# Editing a minibinder against a Holdemania hydrolase

The target is a HAD-IA family hydrolase from Holdemania, possibly one domain of a larger protein. Its binding site combines helices bearing aromatic and acidic side chains with several loops, and the binder is a helical protein of 73 residues.

Target sequence: MIKGIIFDCDGVLTDTEPKFTKGMMDHLHALGIQADPQDLETFCGMTLRRSCEEVMKRYKIDQLDLDQFIEDEQRCYDRYFQDDQMFPMPGLIEFLDFLQKQGIQLAVATSSSTAYIQHLLDLFQIKDRFSVVVAGDQVENGKPAPDIYYKAMAELGLPGSVLAVIEDSENGIAAAKKAGLYTIGFKASEIVQNTAQADVEVRDYAELMQLKNLF

Starting binder: SFMFRRNLDVLFDDRFSARSKRRALFLLKMFFPNEYRRARRLAGGSDDDADLIRGFREYANREYGDYAALYRQ

Here is the predicted structure of the unmutated complex.
């Protein structure tokens, strides 16, 4: 039975990966253009300037110059990182309640800054649920190095044998495995990463709660 | 990460405004503080935007080869 869970942030507590496409969709919509998300997917491998050039060409946007279009795109993208556009992953709150009823200790290990994770936890009104929060600016080497998970383990004061990690990324899973931790590959983000190195994979928090060997 | 790449794109393209580059540096600090710290060290510990952009160019060249050369035109 586990006594503690360490949460990654992006793709686990909140989902930021879809914001790249959503920003461009909103930008085009404001110009009266209905874009196919699959078309926008073809631009993801390009630089920002090149992708904006191709979008303007594809949708025949000639009433703006390129530099203005790029600045407008940045504003639309940045808008998705404002407080009213940040939401917990579906089922997160119910899962945290489930864990707390069992007396399981909670930690966060995020590659992002201390300022960001503290703000996010306050915004979601879940800050008091986590006894440990380790941010990327608190360790020398980021994921896939295990540093962040070693620090979380030390602060929890629990042996790794009673801990589990929830991660959505290849680098994050590598970090957790290098730390010797049981690792749950979380596949709930709209942009799914390679989670094959995890000990188990789940699609959402409802499925995760059903893992009887952990709870 | 796509977010990391997107912000480097802004820093390395001289046709972006100073305001856009300041925003990119802010986002890099917030979401990629480990990489930001390493770029800042390469910039001699400076917090000046121009120095930080040079630090990020050096960081990217060390980590990804001649990445910044894609934006020299």
């Amino acid at each position: 039975m586990i006594k503690g869970i360490i949460f990654d942030c992006d793709g686990v507590l909140t989902d930021t990966e879809p914001k790249f496409t959503k920003g461009m969709m909103d930008h085009l919509h404001a110009l009266g253009i209905q874009a196919d998300p699959q078309d926008l997917e073809t631009f993801c491998g390009m630089t920002l300037r090149r992708s904006c050039e191709e979008v303007m060409k594809r949708y025949k946007i000639d009433q703006l110059d390129l530099d203005q279009f790029i600045e407008d795109e940045q504003r639309c993208y940045d808008r998705y990182f404002q407080d009213d556009q940040m939401f917990p992953m579906p089922g997160l709150i119910e899962f945290l309640d489930f864990l707390q009823k069992q007396g399981i200790q909670l930690a966060v290990a995020t590659s992002s800054s201390t300022a960001y994770i503290q703000h996010l936890l306050d915004l979601f009104q879940i800050k008091d649920r986590f006894s440990v929060v380790v941010a990327g600016d608190q360790v020398e080497n980021g994921k896939p190095a295990p540093d962040i998970y070693y620090k979380a383990m030390a602060e929890l004061g629990l042996p790794g044998s009673v801990l589990a990690v929830i991660e959505d990324s290849e680098n994050g899973i590598a970090a957790a495995k290098k730390a010797g931790l049981y690792t749950i590959g979380f596949k709930a983000s709209e942009i799914v990463q390679n989670t094959a190195q995890a000990d188990v994979e789940v699609r959402d928090y409802a499925e995760l709660m059903q893992l009887k060997n952990l709870f | 990460s796509f977010m990391f790449r997107r912000n480097l794109d802004v820093l390395f393209d001289d046709r972006f405004s100073a305001r856009s580059k300041r925003r990119a540096l802010f986002l890099l600090k917030m979401f990629f503080p480990n990489e930001y710290r390493r770029a800042r060290r390469l910039a001699g510990g400076s917090d000046d935007d121009a120095d930080l952009i040079r630090g990020f160019r050096e960081y990217a060249n060390r980590e990804y080869g001649d990445y910044a050369a894609l934006y020299r035109q």

All structures and binding effects here are model predictions, not experimental findings. Each mutant was built from the best design so far and compared with it. Edits always refer to the binder.

## F2H and P33Q

Binder Phe2 lay against target Phe20 and Cys44, and Pro33 against target Ser112, Ser113, Gly136 and Asp137. The mutant was a large regression in predicted binding. No reliable bound arrangement emerged, so the cost of making either position polar is unclear.

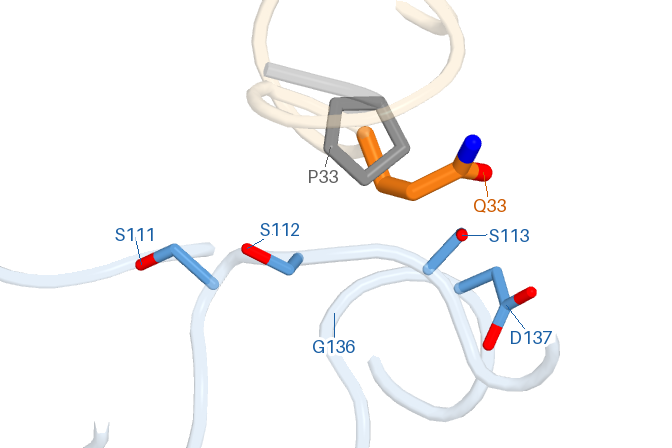
P33Q beside target Ser111 to Ser113, Gly136 and Asp137, with the old side chain gray, the new one orange and target residues blue. Only one of the repeated predictions is pictured each time, with dashes for its possible hydrogen bonds; the text goes by what most predictions agree on, which may be fewer bonds.

## F2V, M3Q, R15E and M30H

Besides Phe2, these edits replaced Met3, on target Phe81, and Arg15, near the similarly charged target Arg49. Met30 had touched target Ala115 and Tyr116 and hydrogen-bonded to Ser113. The modelled grip was far looser than before. Again the binder could not be placed with confidence, leaving no contacts to explain the result.

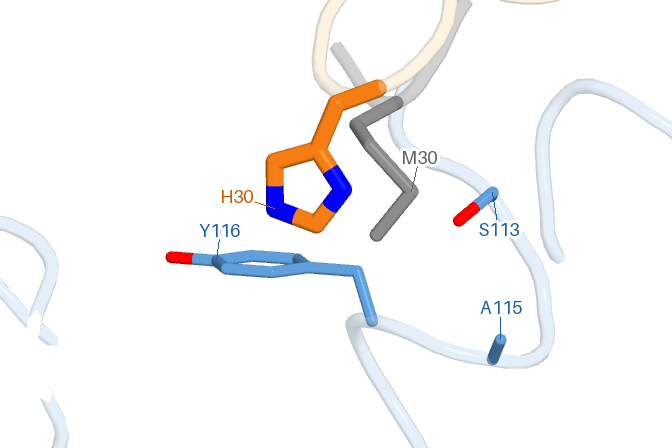
M30H beside target Ser113, Ala115 and Tyr116.

## F16L

Phe16, in a binder loop, rested on target Leu48 and Ile70. For predicted binding, F16L was highly beneficial, and it was carried forward. Leucine kept only Ile70, but binder Arg6 reached target Phe20, Arg15 reached Asp67, and the Ser17 backbone hydrogen-bonded to Glu71. The smaller side chain probably let the loop settle closer.

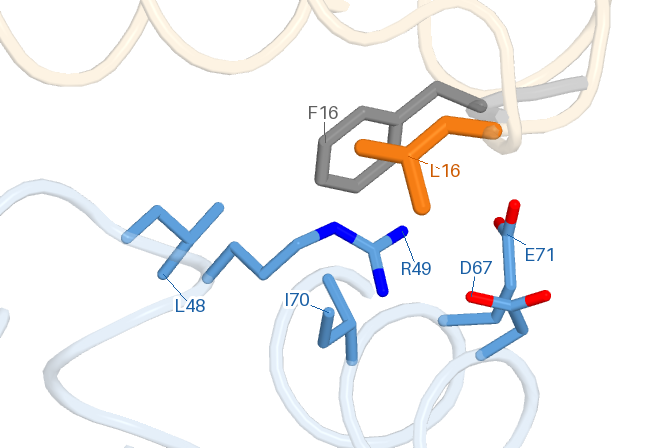
F16L beside target Leu48, Arg49, Asp67, Ile70 and Glu71.

## L16I and L27R

Leu16 touched target Ile70, while Leu27, in the binder's second helix, only grazed target Tyr77 and Phe81. The computed bond was stronger than in the best design so far, and both edits were kept.

Ile16 held the same contact. Arg27 lay along both aromatic rings, hydrogen-bonded to target Gln74 and formed a salt bridge with Asp78. Arginine's long stem and charged tip plausibly suit this mixed patch, though the edits were not separated. Binder Arg6 also shifted from target Glu73, Gln74 and Tyr77 to the Met46 backbone.

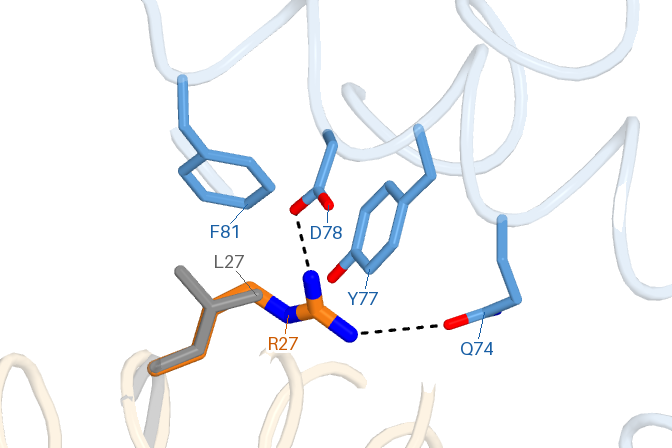
L27R beside target Gln74, Tyr77, Asp78 and Phe81.

## F2R and N34D

Phe2 still sat on target Phe20 and Cys44, and Asn34 hydrogen-bonded to the target's Gly136 backbone. Carrying these edits, the binder was impaired in predicted binding. Arg2 found target Glu41 and Ile191 instead, while Asp34 merely touched Gly142. Aspartate cannot donate asparagine's hydrogen bond and brings negative charge to an acidic loop, but either edit could have been responsible.

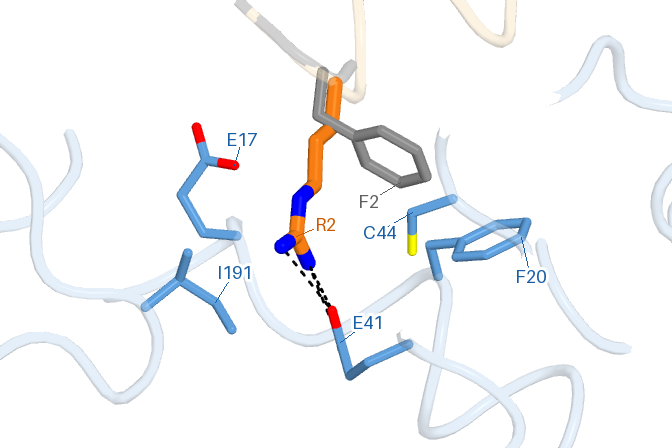
F2R beside target Glu17, Phe20, Glu41, Cys44 and Ile191.

## R5F, S20T, K29E and R72I

Arg5 and Arg72 had no lasting target contacts, and Lys29 brushed target Ser113. Ser20 hydrogen-bonded to target Glu71 and touched Gln74. The mutant was a predicted improvement and became the best design so far.

Phe5, Thr20 and Glu29 behaved like their predecessors. Ile72 settled against target Gly45, adding a hydrogen bond between backbones. Binder Tyr71 also reached Gly45, and Arg6 bonded to the target's Phe43 and Cys44 backbones. A closer fit along this stretch may explain the gain, which cannot be assigned to one edit.

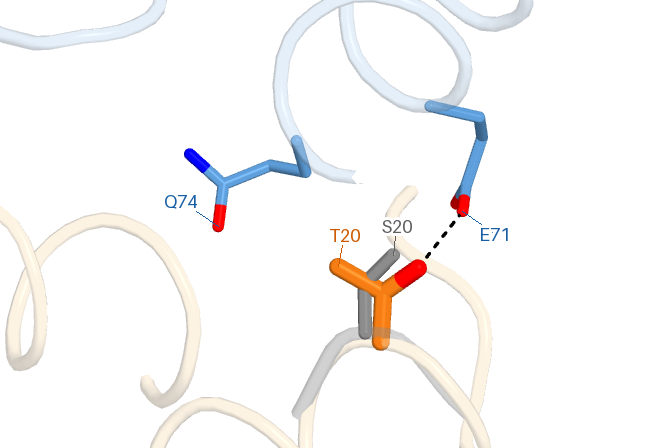
S20T beside target Glu71 and Gln74.

## R15N, T20D, R27F and Y71D

Arg15 paired with target Asp67, Thr20 bonded to Glu71, Arg27 spanned the Asp78 patch, and Tyr71 covered target Gly45 to Thr47. The mutant's expected grip was much looser. Phe27 retained only Phe81, Asn15 lost the salt bridge, and Arg6 lost its bonds to the target backbone. New salt bridges, from Asp20 to target Arg75 and Asp71 to target Arg50, apparently could not compensate.

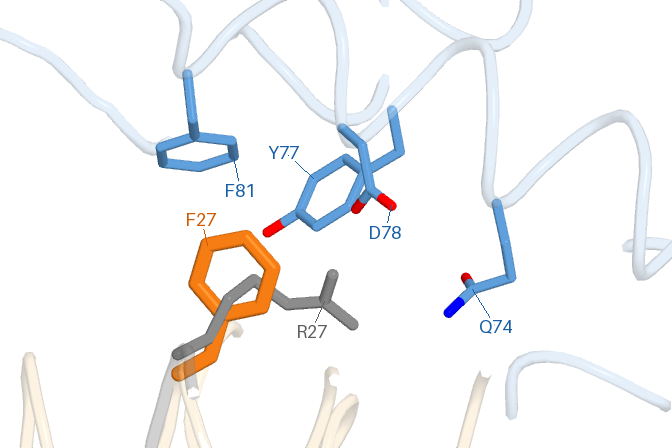
R27F beside target Gln74, Tyr77, Asp78 and Phe81.

## D13A, M30V, R38H and I72M

Asp13 paired with target Arg49, Met30 met Ser113 and Tyr116, Arg38 hydrogen-bonded to Glu140 and Asn141, and Ile72 held Gly45. For modelled binding, the combination was very harmful. Val30 preserved its contacts, and Met72 still touched Gly45, without the backbone bond. Ala13 and His38 lost their polar links, a plausible source of the damage.

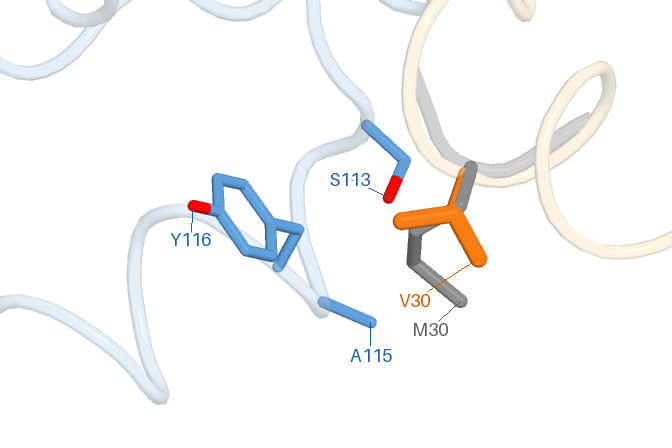
M30V beside target Ser113, Ala115 and Tyr116.

## I16M, E29D, M30S and R37K

Ile16 touched target Ile70, Glu29 skimmed Ser113, and Met30 met Ser113 and Tyr116. Arg37 bonded to the target's Val139 and Glu140 backbones. The predicted bond was about as strong as in the best design so far, which was retained.

Met16 spread onto target Asp67 and Glu71. Ser30 kept a backbone bond to Ser113 but left Tyr116, and Lys37 lost the hydrogen bonds. The lost contacts may have been dispensable, or offset by Met16.

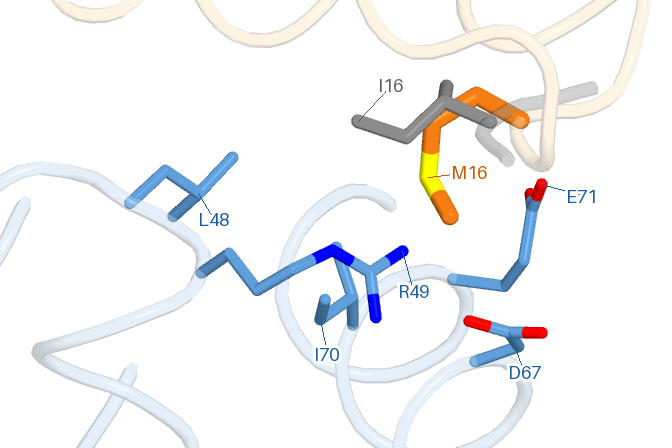
I16M beside target Leu48, Arg49, Asp67, Ile70 and Glu71.

## I72M

Ile72 leaned on target Gly45 and bonded to its backbone. Carrying I72M, the binder was essentially unchanged in computed binding, and the edit was not kept. Methionine preserved the packing, but the backbone bond vanished, as did binder Arg6's bond to target Phe43. Neither bond therefore seemed essential, and I72M alone was unlikely to explain the earlier loss in combination.

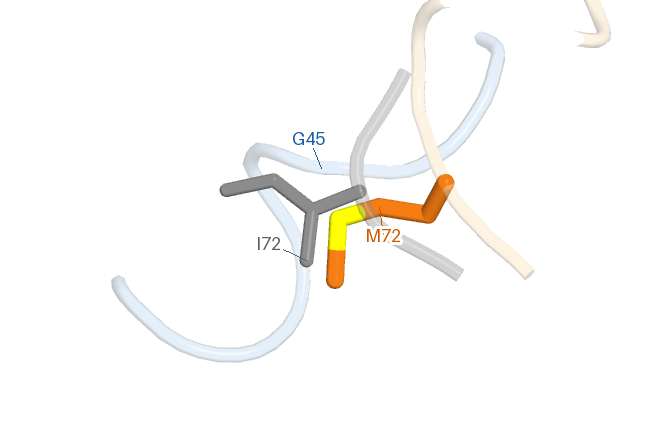
I72M beside target Gly45.

## R41Y

Arg41, in the binder's third helix, made only glancing contact with target Glu140. The mutant showed no real change in predicted binding and was set aside. Tyr41 found no steady partner, and binder Arg37 lost its bond to target Val139. This edge of the interface probably contributed little.

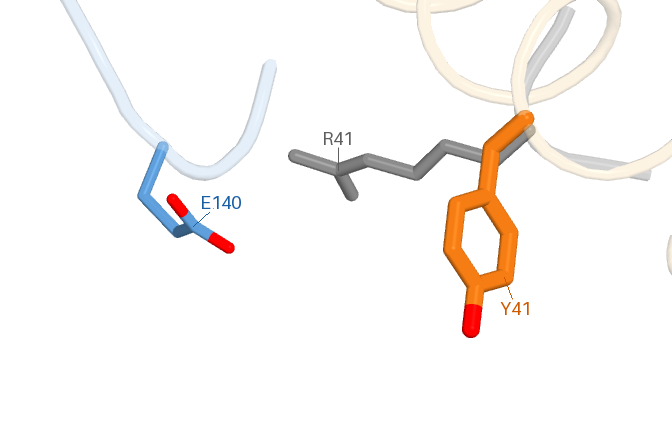
R41Y beside target Glu140.

## F2A, R27Y, F31L and N34D

Phe2 now touched target Gly45, Arg27 paired with Asp78, Phe31 lay on Phe81 and Tyr116, and Asn34 bonded to Gly136. The modelled grip was looser than before. Ala2 touched target Phe20, Tyr27 offered Asp78 a hydrogen bond in place of the salt bridge, and Leu31 lost Phe81. Asp34 lost its bond, and Arg6 swung back toward target Glu73. Several losses may have added up.

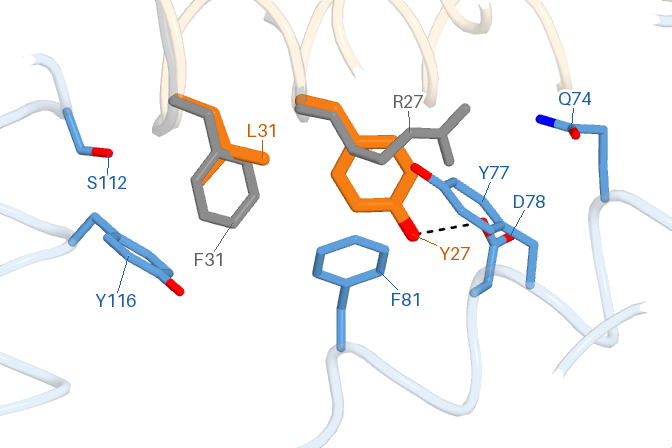
R27Y and F31L beside target Gln74, Tyr77, Asp78, Phe81, Ser112 and Tyr116.

## R6H and R27N

Arg6 lay against target Phe20 and Leu48 and bonded to the Phe43, Cys44 and Met46 backbones. Arg27 bridged target Gln74, Asp78 and the neighboring rings. For predicted binding, the pair was severely harmful. His6 bonded to target Gln74 instead of the backbone, and Asn27 kept just a hydrogen bond to Asp78. Both likely lacked the reach and charge of arginine.

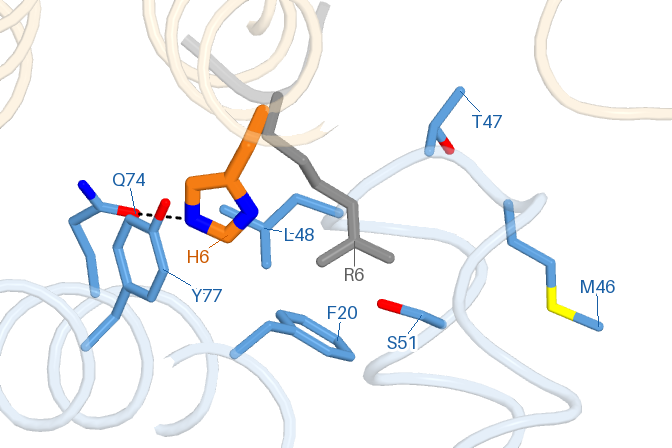
R6H beside target Phe20, Met46, Thr47, Leu48, Ser51, Gln74 and Tyr77.

## F2L, R6K, R37K and R41K

Phe2 touched target Gly45, Arg6 and Arg37 bonded to the target backbone, and Arg41 grazed Glu140. The computed bond roughly matched that of the best design so far, which stayed in place. Lys6 retained the packing on target Phe20 and Leu48 and the bonds to Cys44 and Met46, suggesting that another long, positive side chain could serve. Leu2, Lys37 and Lys41 made little or no contact.

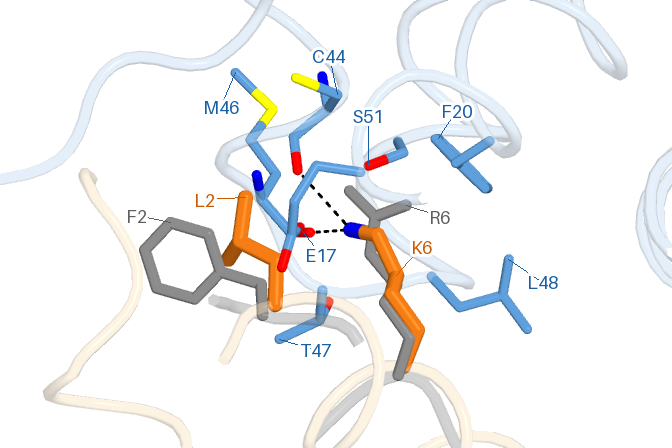
R6K and F2L beside target Glu17, Phe20, Cys44, Met46, Thr47, Leu48 and Ser51.

## D9P, N34S, Y71F and I72L

Asp9 touched target Thr47 and bonded to the Leu48 backbone, and Asn34 bonded to Gly136. Tyr71 and Ile72 covered the target's Gly45 loop. Carrying these edits, the binder was greatly impaired in predicted binding.

Ser34 found the target's Glu140 and Gly142 backbones, but Pro9 lost the Leu48 bond, and Phe71 and Leu72 largely withdrew. Proline may also have distorted the binder's first helix.

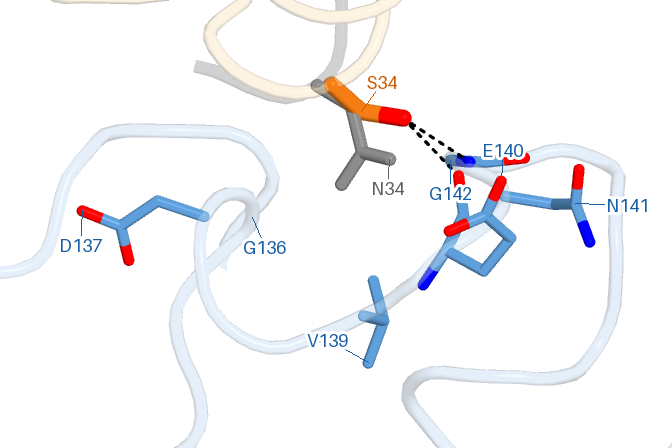
N34S beside target Gly136, Asp137 and Val139 to Gly142.

## D9A, R27Q, R37Q and Y71K

Asp9 bonded to target Leu48, Arg27 to Gln74 and Asp78, and Arg37 to Val139 and Glu140, while Tyr71 lay over Gly45 to Thr47. The mutant was a steep regression in expected binding. Ala9 kept only Thr47, Gln27 scarcely reached its patch, and Gln37 and Lys71 had no stable contacts. Arg6 also lost its backbone bonds, so several parts of the interface probably weakened together.

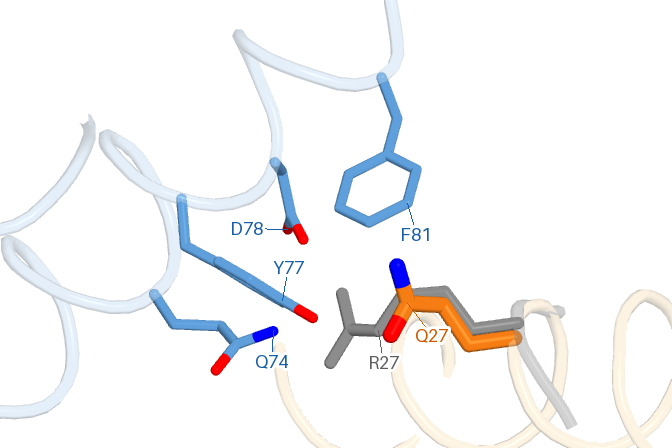
R27Q beside target Gln74, Tyr77, Asp78 and Phe81.

## The resulting design

The best design overall carried R5F, F16I, S20T, L27R, K29E and R72I. It was predicted to bind far better than the start, with a confidently modelled interface.

Final binder: SFMFFRNLDVLFDDRISARTKRRALFRLEMFFPNEYRRARRLAGGSDDDADLIRGFREYANREYGDYAALYIQ

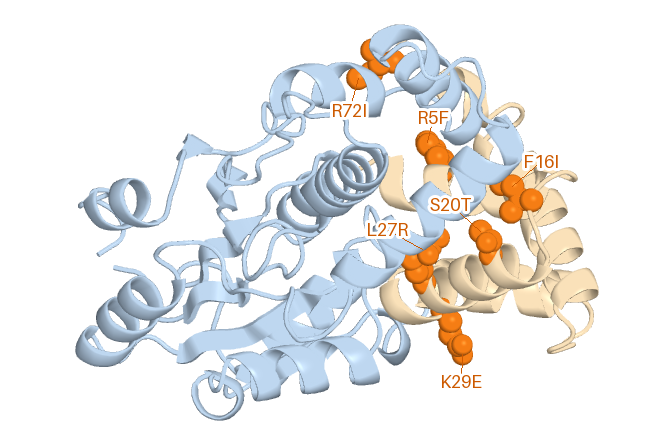
The whole final complex, with the target pale blue, the binder pale orange and side chains that differ from the start as orange spheres.

## What this target wants

The predictions favor an aliphatic side chain, in preference to phenylalanine, at binder position 16 against target Ile70. They favor arginine at 27, crossing target Tyr77 and Phe81 to pair with Asp78, and arginine or lysine at 6, reaching the target's Cys44 and Met46 backbones. Along target Gly45 to Leu48, they favor binder Asp9, Tyr71 and isoleucine or methionine at 72.

Binder Asp13, Phe31, Pro33, Asn34 and Arg38 appear worth keeping, though they were only changed alongside other residues. Positions 30, 37 and 41 look more forgiving. The models argue against uncharged replacements at 6 and 27, aspartate at 34, and giving up contacts along the Gly45 loop, even in exchange for new salt bridges.